# Designing a minibinder for an XRE family transcriptional regulator with a cupin sensor

The target is an XRE family transcriptional regulator with a cupin sensor.

Target sequence: MTDASAGRVSAVTSAVARQVRELRAARGWSFEELAGRSGVSKGMLVQIEGARTNPSIGTLCRVADAFGVNIAHLLEPVEERTVRITAAGEAPVLWRGEHGGGAQLLSGLGEPDLVELWDWRLQPGETHHSPDHPRGTREVLHVLTGTATVVVDGVAHVVRGGETIEFHADREHGYRNAGDEPVRLVMVVVTPSGEWDRRTRSRRPRQGMAPDAVGGEVRRTSPRGPDEPGDR

Starting minibinder: MSKLSSEERDRVIRQMRHLVQFVHRNKDFISEENADRLFEAFFRVRFDPDGDAAPAREFFKVMMEALEEYFKRKAAQ

Backbone model:
Amino acid sequence: MTDASAGRVSAVTSAVARQVRELRAARGWSFEELAGRSGVSKGMLVQIEGARTNPSIGTLCRVADAFGVNIAHLLEPVEERTVRITAAGEAPVLWRGEHGGGAQLLSGLGEPDLVELWDWRLQPGETHHSPDHPRGTREVLHVLTGTATVVVDGVAHVVRGGETIEFHADREHGYRNAGDEPVRLVMVVVTPSGEWDRRTRSRRPRQGMAPDAVGGEVRRTSPRGPDEPGDR
Amino acid sequence: MSKLSSEERDRVIRQMRHLVQFVHRNKDFISEENADRLFEAFFRVRFDPDGDAAPAREFFKVMMEALEEYFKRKAAQ
Repeated sequence: MTDASAGRVSAVTSAVARQVRELRAARGWSFEELAGRSGVSKGMLVQIEGARTNPSIGTLCRVADAFGVNIAHLLEPVEERTVRITAAGEAPVLWRGEHGGGAQLLSGLGEPDLVELWDWRLQPGETHHSPDHPRGTREVLHVLTGTATVVVDGVAHVVRGGETIEFHADREHGYRNAGDEPVRLVMVVVTPSGEWDRRTRSRRPRQGMAPDAVGGEVRRTSPRGPDEPGDR
Repeated sequence: MSKLSSEERDRVIRQMRHLVQFVHRNKDFISEENADRLFEAFFRVRFDPDGDAAPAREFFKVMMEALEEYFKRKAAQ
């Protein structure tokens, strides 16, 4: 075992062990309770908290979901800041268009629902195709400049500067600039989480965001009706 | 990635976004090269129409390398 190899396994493994221990303790949960909520065996959870195993990403996601946190919280404590400012150059570019367009994830709020704010720039001729997102995902897209074409489940919608479109994003969708001017738009993507779903069911606060809602603003068209991956 | 239901698969993909953002927010502790590699691996997972396990394994590998760098540099601050 080399120092580099040992450092890799023990550093990440130790961080996960610490955070899982702290999160479980904060909730007063036994290993048995965490096992029931996560679907991860009690023996595996003991190994994780003991820093004796390097769990898979699937296992980490199950544990994060059980705690109602995003997976980054299993690596390091969430900072309790009242205010966070992200500089213009700090947002990651997570998509690049063929003619210089791009999409930046400006912010991601992860408890209890995942809320993402994006800045999209589409040059003339650029298209982004997105497969369906998790069930219940909603997108709100506001065009700042230019004219965007938003395709949802095969149906095109023209969205001009100053206009806003909201749609169920748990089906195929895409954004296209069919015009001759650059498009800039901002987008909010809201993806329900398990813990938030439980709380919102008891309080009825999910008016614009139902995990099982589909087909509100978007019709399942006849040409694409037989292929319905998100609605089965 | 293990075999997951469609809903579980979607939640795992969602969590990948948070790992990418975590790495990017901590660029003082992670090289631009490793952050870029993670970005590329994330997009390969997003553009894999067949759900092949290979892109997901590559993402996990790159993520672990970036996290190793993060913890090493943070401990040395």

Every structure and every effect on binding described here is a computational prediction, not a measurement.

## Helix 1, the adjoining loop and helix 2

The first mutant pairs L19W with F60V and is predicted to be strongly deleterious. In the starting design, the binder's Leu19 (helix 1) packs against target Ile71, while its Phe60 (helix 3) lies on target Ser56 and Ile57. The mutant has no reliable docked position, so its contacts cannot be read. Tryptophan may crowd the first site, or valine may underfill the second. The starting design remains the running best.

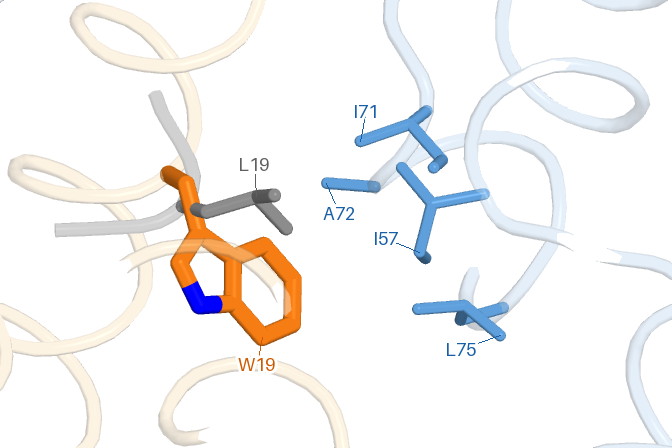
L19W near target Ile57, Ile71, Ala72 and Leu75, with the old side chain in gray, the new one in orange and target residues in blue. Throughout, dashed lines are the polar contacts of just the one model drawn; the description keeps to bonds found in a majority of the models.

K27R on its own is predicted to be deleterious. Lys27, in the binder loop after helix 1, only grazes target Glu90. Arginine keeps the positive charge, yet the complex becomes too uncertain to interpret. The contacts do not explain this, and the mutant is dropped.

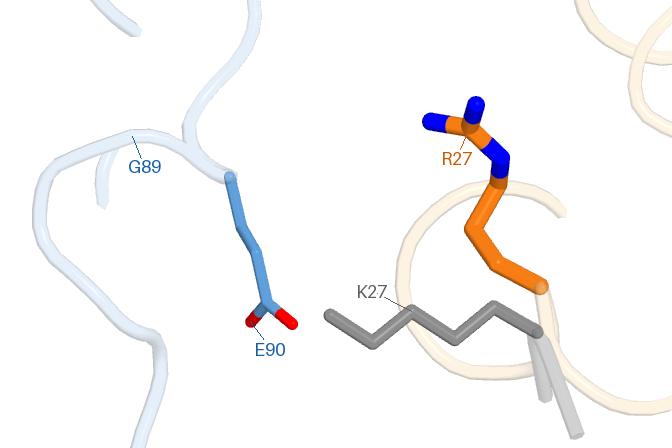
K27R beside target Gly89 and Glu90.

Combining L19K with K72E gives a strongly deleterious prediction, again without a dependable binding mode. The binder's Lys72, in helix 3, has no consistent contact with the target, whereas its Leu19 rests on target Ile71. Placing a charge against that hydrophobic side chain is the likelier problem, although neither substitution is tested alone. Both are discarded.

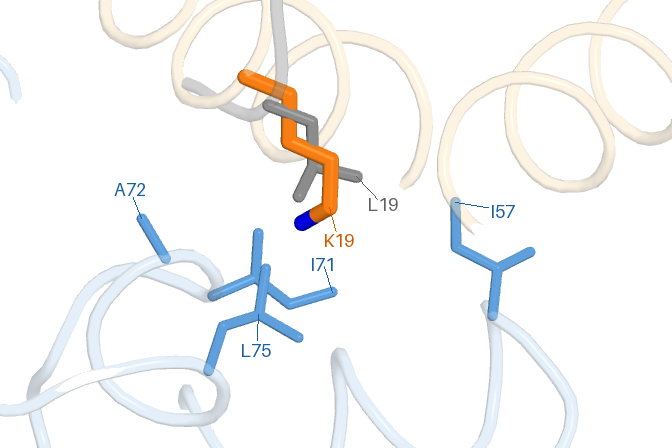
L19K, overlaid on the earlier design's pose, near target Ile57, Ile71, Ala72 and Leu75.

K27R together with F43R is predicted to be beneficial. Arg27 now hydrogen-bonds to the backbone of target Glu90. In binder helix 2, Phe43 packs on Leu94 and Trp95 of a target strand. Its replacement, Arg43, keeps Leu94, leans on Arg96 despite their like charges, and hydrogen-bonds to the Val93 backbone. The binder's Val20 loses contact with Leu94.

Arginine plausibly suits this spot because its aliphatic stem can pack while its tip reaches a backbone carbonyl. Since K27R alone is unfavorable, F43R appears to make the difference, at least with Arg27 present. This double mutant becomes the running best.

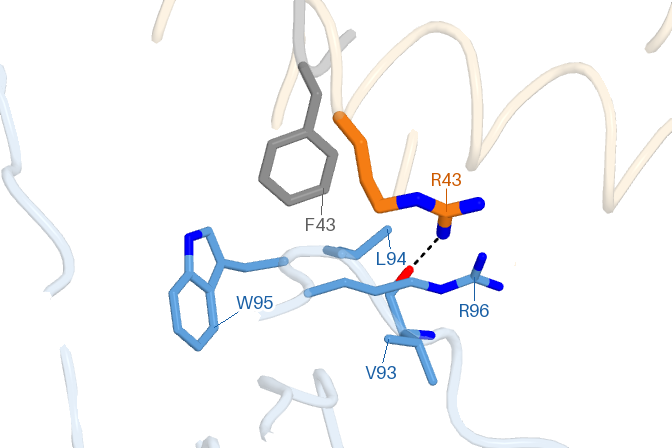
F43R alongside target Val93, Leu94, Trp95 and Arg96.

## Contacts along the three binder helices

M64I, in helix 3, is predicted to be deleterious. Both methionine and isoleucine touch target Val12, but the binder shifts. Its Phe22 and Phe71 come off target Leu75, and its Glu68 stops packing on target Ser10. A shorter, β-branched side chain may seat the helix differently even though it is still hydrophobic. Met64 stays.

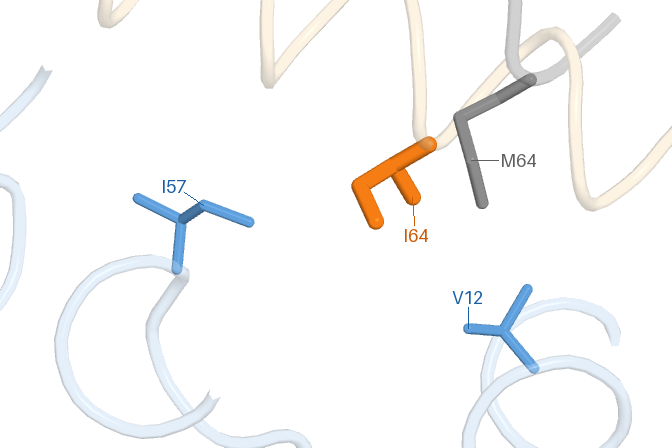
M64I next to target Val12 and Ile57.

For R14N with H24A, both in helix 1, the predicted effect is deleterious. Arg14 packs on target Pro134, while the shorter Asn14 only brushes that residue and its neighbors. Ala24 still touches target Pro92 but cannot make the hydrogen bond from His24 to the target's Glu90 backbone.

The binder moves, gaining a hydrogen bond from Arg17 to target Thr191, while its Met64 and Glu68 lose contacts with target Val12 and Ser10, respectively. Either shortened side chain could be responsible, and neither is kept.

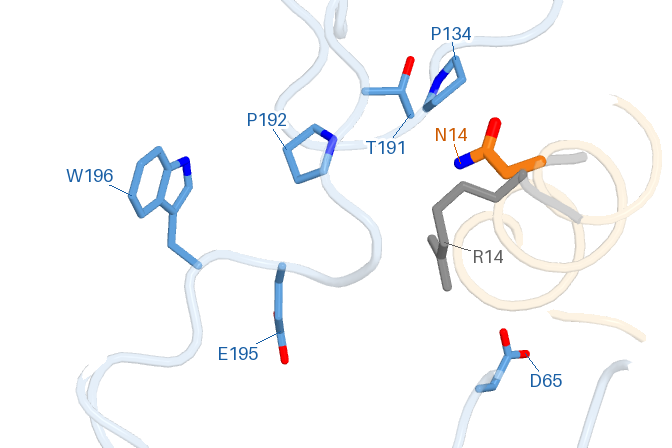
R14N among target Asp65, Pro134, Thr191 and Pro192.

The mutant carrying R14M and R43W is predicted to be deleterious. Binder Met14 spreads over target Leu114, Pro134 and Thr191, where arginine packs only on the proline. Trp43 covers target Leu94, Trp95 and Arg96, and in the shifted complex binder Val20 regains Leu94. However, the hydrogen bond from position 43 to the target's Val93 backbone disappears. Extra nonpolar contact may be a poor trade for that bond, though the two substitutions cannot be separated. Both arginines stay.

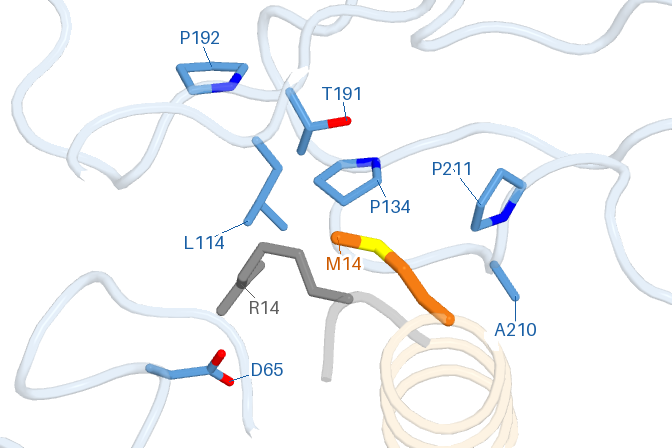
R14M near target Leu114, Pro134, Thr191 and Pro192.

E40F plus F71H is predicted to be strongly deleterious, and the binder no longer has a well-defined placement. Its Glu40, in helix 2, makes only glancing contact with target Arg96. Its Phe71, in helix 3, fills a nonpolar patch formed by target Ala11, Val12, Ala15 and Leu75. A smaller, more polar ring on that patch is the more obvious suspect, but E40F may contribute. The running best is unchanged.

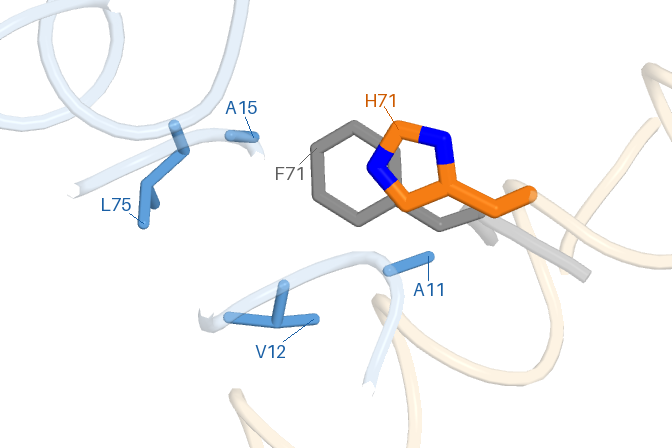
F71H facing target Ala11, Val12, Ala15 and Leu75.

Pairing H18E with E68L leads to a deleterious prediction. In binder helix 1, His18 packs on target Asn70, Gly110 and Leu114. Glu18 keeps only Asn70, although it adds a hydrogen bond there. In helix 3, Glu68 hydrogen-bonds to target Ser10 and the Ala11 backbone, which leucine cannot do, and Leu68 hardly reaches target Val12.

As the binder shifts, its Gln15 leaves target Ile71 and its Lys74 loses a salt bridge to target Glu76. Both substitutions give up contacts, so either may matter, and the pair is dropped.

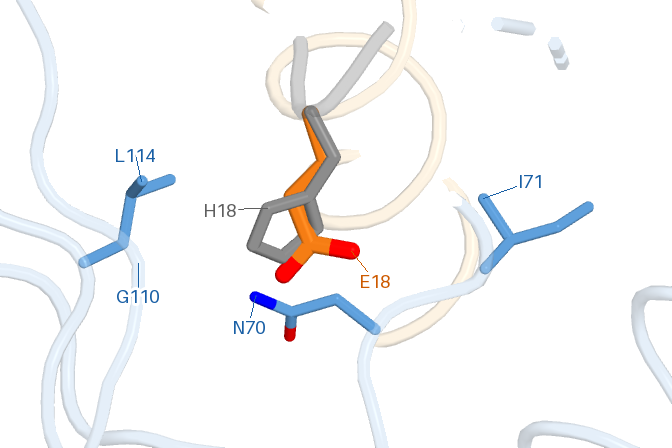
H18E near target Asn70, Ile71, Gly110 and Leu114.

R25W, near the end of helix 1, is predicted to be deleterious. The binder's Arg25 packs against target Arg84, an apparently awkward pairing of positive charges. Tryptophan removes that repulsion and keeps the packing. Elsewhere, binder Val20 picks up target Leu94 and binder Glu68 loses packing on target Ser10. These small changes offer no clear explanation, but they show that relieving a like-charge contact need not help. Arg25 is retained.

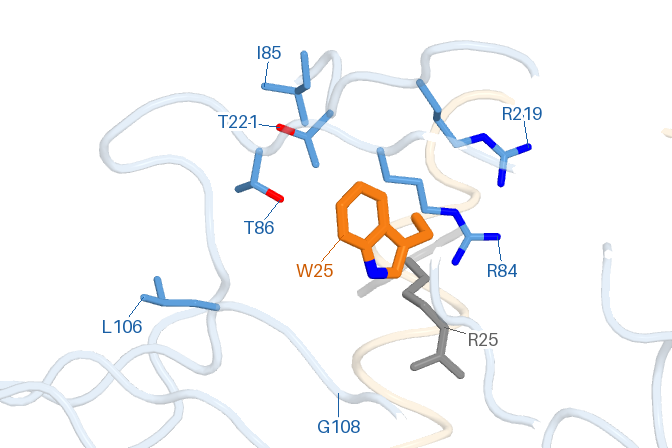
R25W beside target Arg84, Ile85, Thr86 and Leu106.

## Helix 3 against the target's N-terminal region

A deleterious effect is predicted for E68W. The binder's Glu68 sits at the start of a target helix, hydrogen-bonding to Ser10 and the Ala11 backbone. Trp68 gives up those bonds and packs on target Gly7 and Arg8 instead. The binder shifts, so its Phe71 loses target Ala11 while its Arg17 gains contacts with target Glu116 and His133.

A carboxylate is well suited to the exposed backbone NH groups at a helix N-terminus. Losing that interaction would account for this result and would also fit the earlier mutant containing E68L. Glu68 stays.

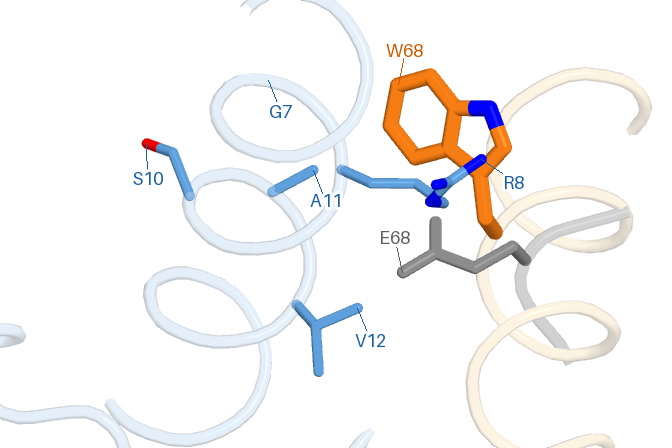
E68W near target Gly7, Arg8, Ser10, Ala11 and Val12.

F60W is predicted to be beneficial. In the running best, Phe60 packs only on target Ile57. Trp60 keeps that contact, extends to target Leu60 and hydrogen-bonds to the backbone of target Pro55. The binder also gains packing from Phe59 to target Ile57, Gln15 to target Asn70 and Glu65 to target Met1, while its Phe22 loses target Glu76.

The indole seems to offer both a larger hydrophobic surface and an NH within reach of a carbonyl. Valine, tried here earlier alongside L19W, offers neither. F60W joins K27R and F43R in the running best.

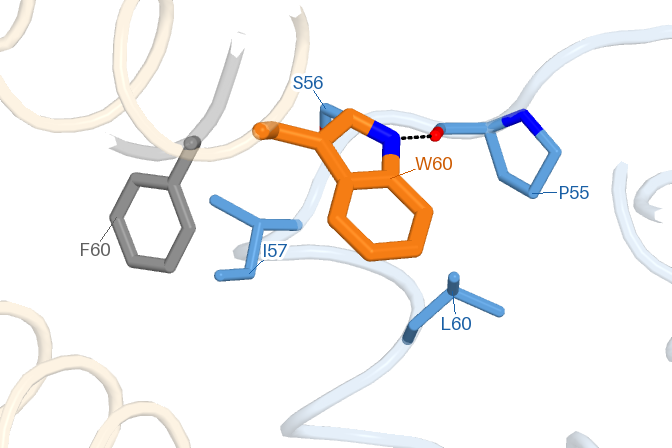
F60W against target Pro55, Ser56, Ile57 and Leu60.

## The helix 1 face and the surroundings of target Glu76

The prediction for H18Q with Q21L is beneficial. Like histidine, binder Gln18 packs on target Asn70 and Leu114, and it adds a hydrogen bond to target Glu116. Its amide can donate to that carboxylate, which the glutamate tried earlier would not normally do. Binder Gln21 contacts target Leu105 and Gly108, whereas Leu21 lies on Pro92, Leu105 and Ser107, a largely nonpolar setting that should suit it.

The binder also repositions. Its Arg11 trades a salt bridge with target Asp65 for a hydrogen bond to the target's Pro192 backbone, and its Phe22 returns to target Glu76. The gain cannot be assigned to either substitution alone, and both enter the running best.

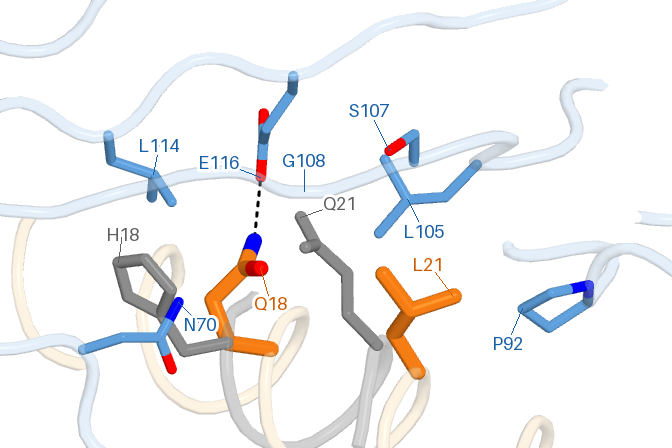
H18Q and Q21L with target Asn70, Pro92, Leu105, Ser107, Leu114 and Glu116.

R14Q combined with F39L is predicted to be neutral. By now the binder's Arg14 forms a salt bridge with target Glu116, hydrogen-bonds to His133 and packs on Pro134 and Thr191. Gln14 instead packs on target Leu114 and Thr191 and hydrogen-bonds to the latter. In binder helix 2, Leu39 touches target Pro92 just as Phe39 does. Binder His24 loses target Glu90 and Ala91, while Arg17 gains target Leu105.

The salt bridge from position 14 therefore looks dispensable in this combination, perhaps because glutamine finds other partners. With no clear gain, the running best stays as it is.

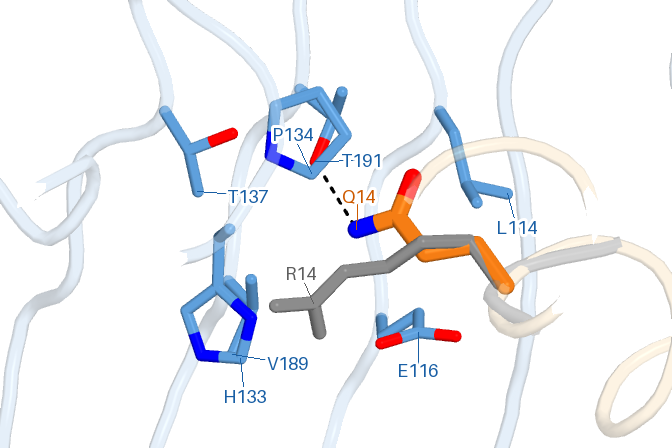
R14Q among target Leu114, Glu116, His133, Pro134 and Thr191.

M16Y with F22G, both in helix 1, is predicted to be strongly deleterious. Tyr16 preserves the packing of Met16 on target Ile57. Gly22, however, retains none of the contacts that Phe22 makes with target Ala72, Leu75 and Glu76. The binder slides, and its Glu7 and Arg11 leave target Pro134 as its Asp10 and Ile13 take up contacts on that loop. Removing the ring, and putting a flexible glycine in a helix, is the likelier cause, although tyrosine's bulk is not ruled out. Neither substitution is carried forward.

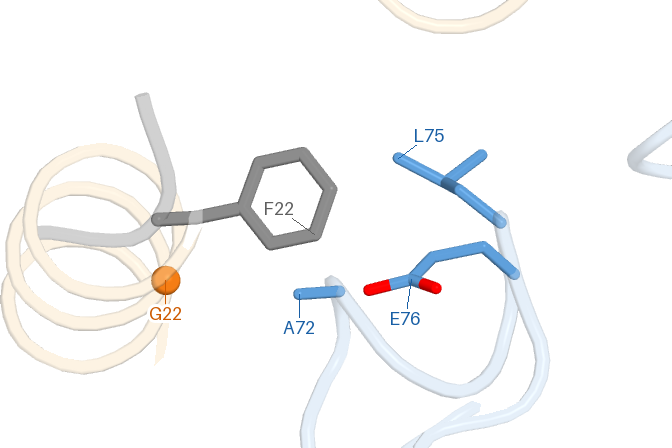
F22G opposite target Ala72, Leu75 and Glu76.

Y70K, in helix 3, has a strongly deleterious predicted effect. The binder's Tyr70 both packs on target Glu76 and hydrogen-bonds to it, and Lys70 replaces these contacts with a salt bridge. The binder shifts, with its distant Glu7 and Arg11 coming off target Pro134 and Arg11 ending up near the like-charged target Arg62. The ring may help hold the binder in place, and another positive charge may add little when binder Lys74 already pairs with Glu76 in the running best. Tyr70 stays.

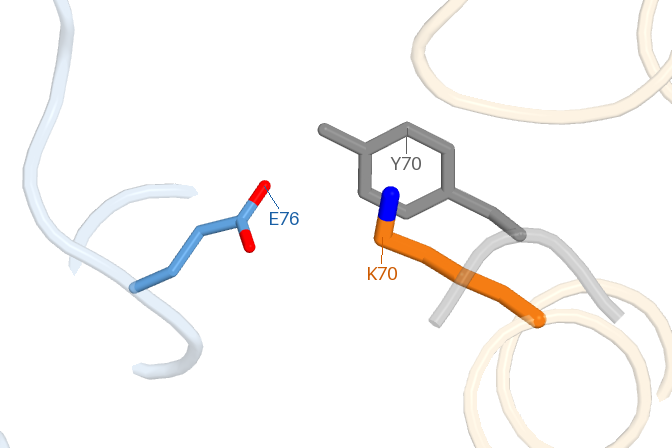
Y70K next to target Glu76.

## The resulting interface

The best design overall carries H18Q, Q21L, K27R, F43R and F60W. Its modelled interface is confident, and it is predicted to be a large improvement on the starting design.

Final minibinder: MSKLSSEERDRVIRQMRQLVLFVHRNRDFISEENADRLFEAFRRVRFDPDGDAAPAREFWKVMMEALEEYFKRKAAQ

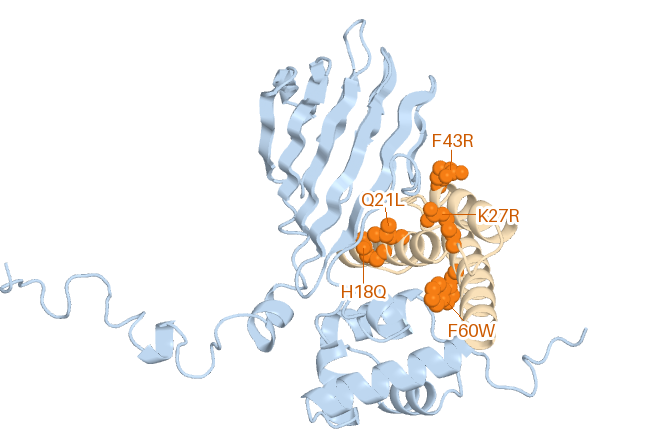
The whole final complex, with the target in pale blue, the binder in pale orange and the side chains that differ from the start as orange spheres.

On the target's helical surface, the predictions favor well-fitted hydrophobic side chains. These are the binder's Leu19 on target Ile71, Phe22 on Ala72 and Leu75, Met64 on Val12, and Phe71 on the patch around Ala15. Tryptophan is favored at binder position 60, where it packs on target Ile57 and Leu60 and bonds to the Pro55 backbone. The binder's Glu68 suits the helix start at target Ser10, and its Tyr70 suits target Glu76.

Along the target's strands and loops, the predictions favor packing combined with hydrogen bonding. The binder's Arg43 reaches the target's Val93 backbone and is favored together with Arg27, which pairs with target Glu90. Gln18, bonded to target Glu116, is favored together with Leu21 on target Pro92 and Leu105. Binder positions 14 and 39 appear to allow some variation.

The predictions argue against isoleucine at binder position 64, tryptophan at 25 or 68, lysine at 70, and arginine at 27 without F43R. With less certainty, since these come from double mutants, they also argue against charge or extra bulk at 19, shrinking the rings at 22 or 60, and a polar ring at 71. Neither adding a salt bridge nor removing a like-charge pair is enough by itself to improve predicted binding to this target.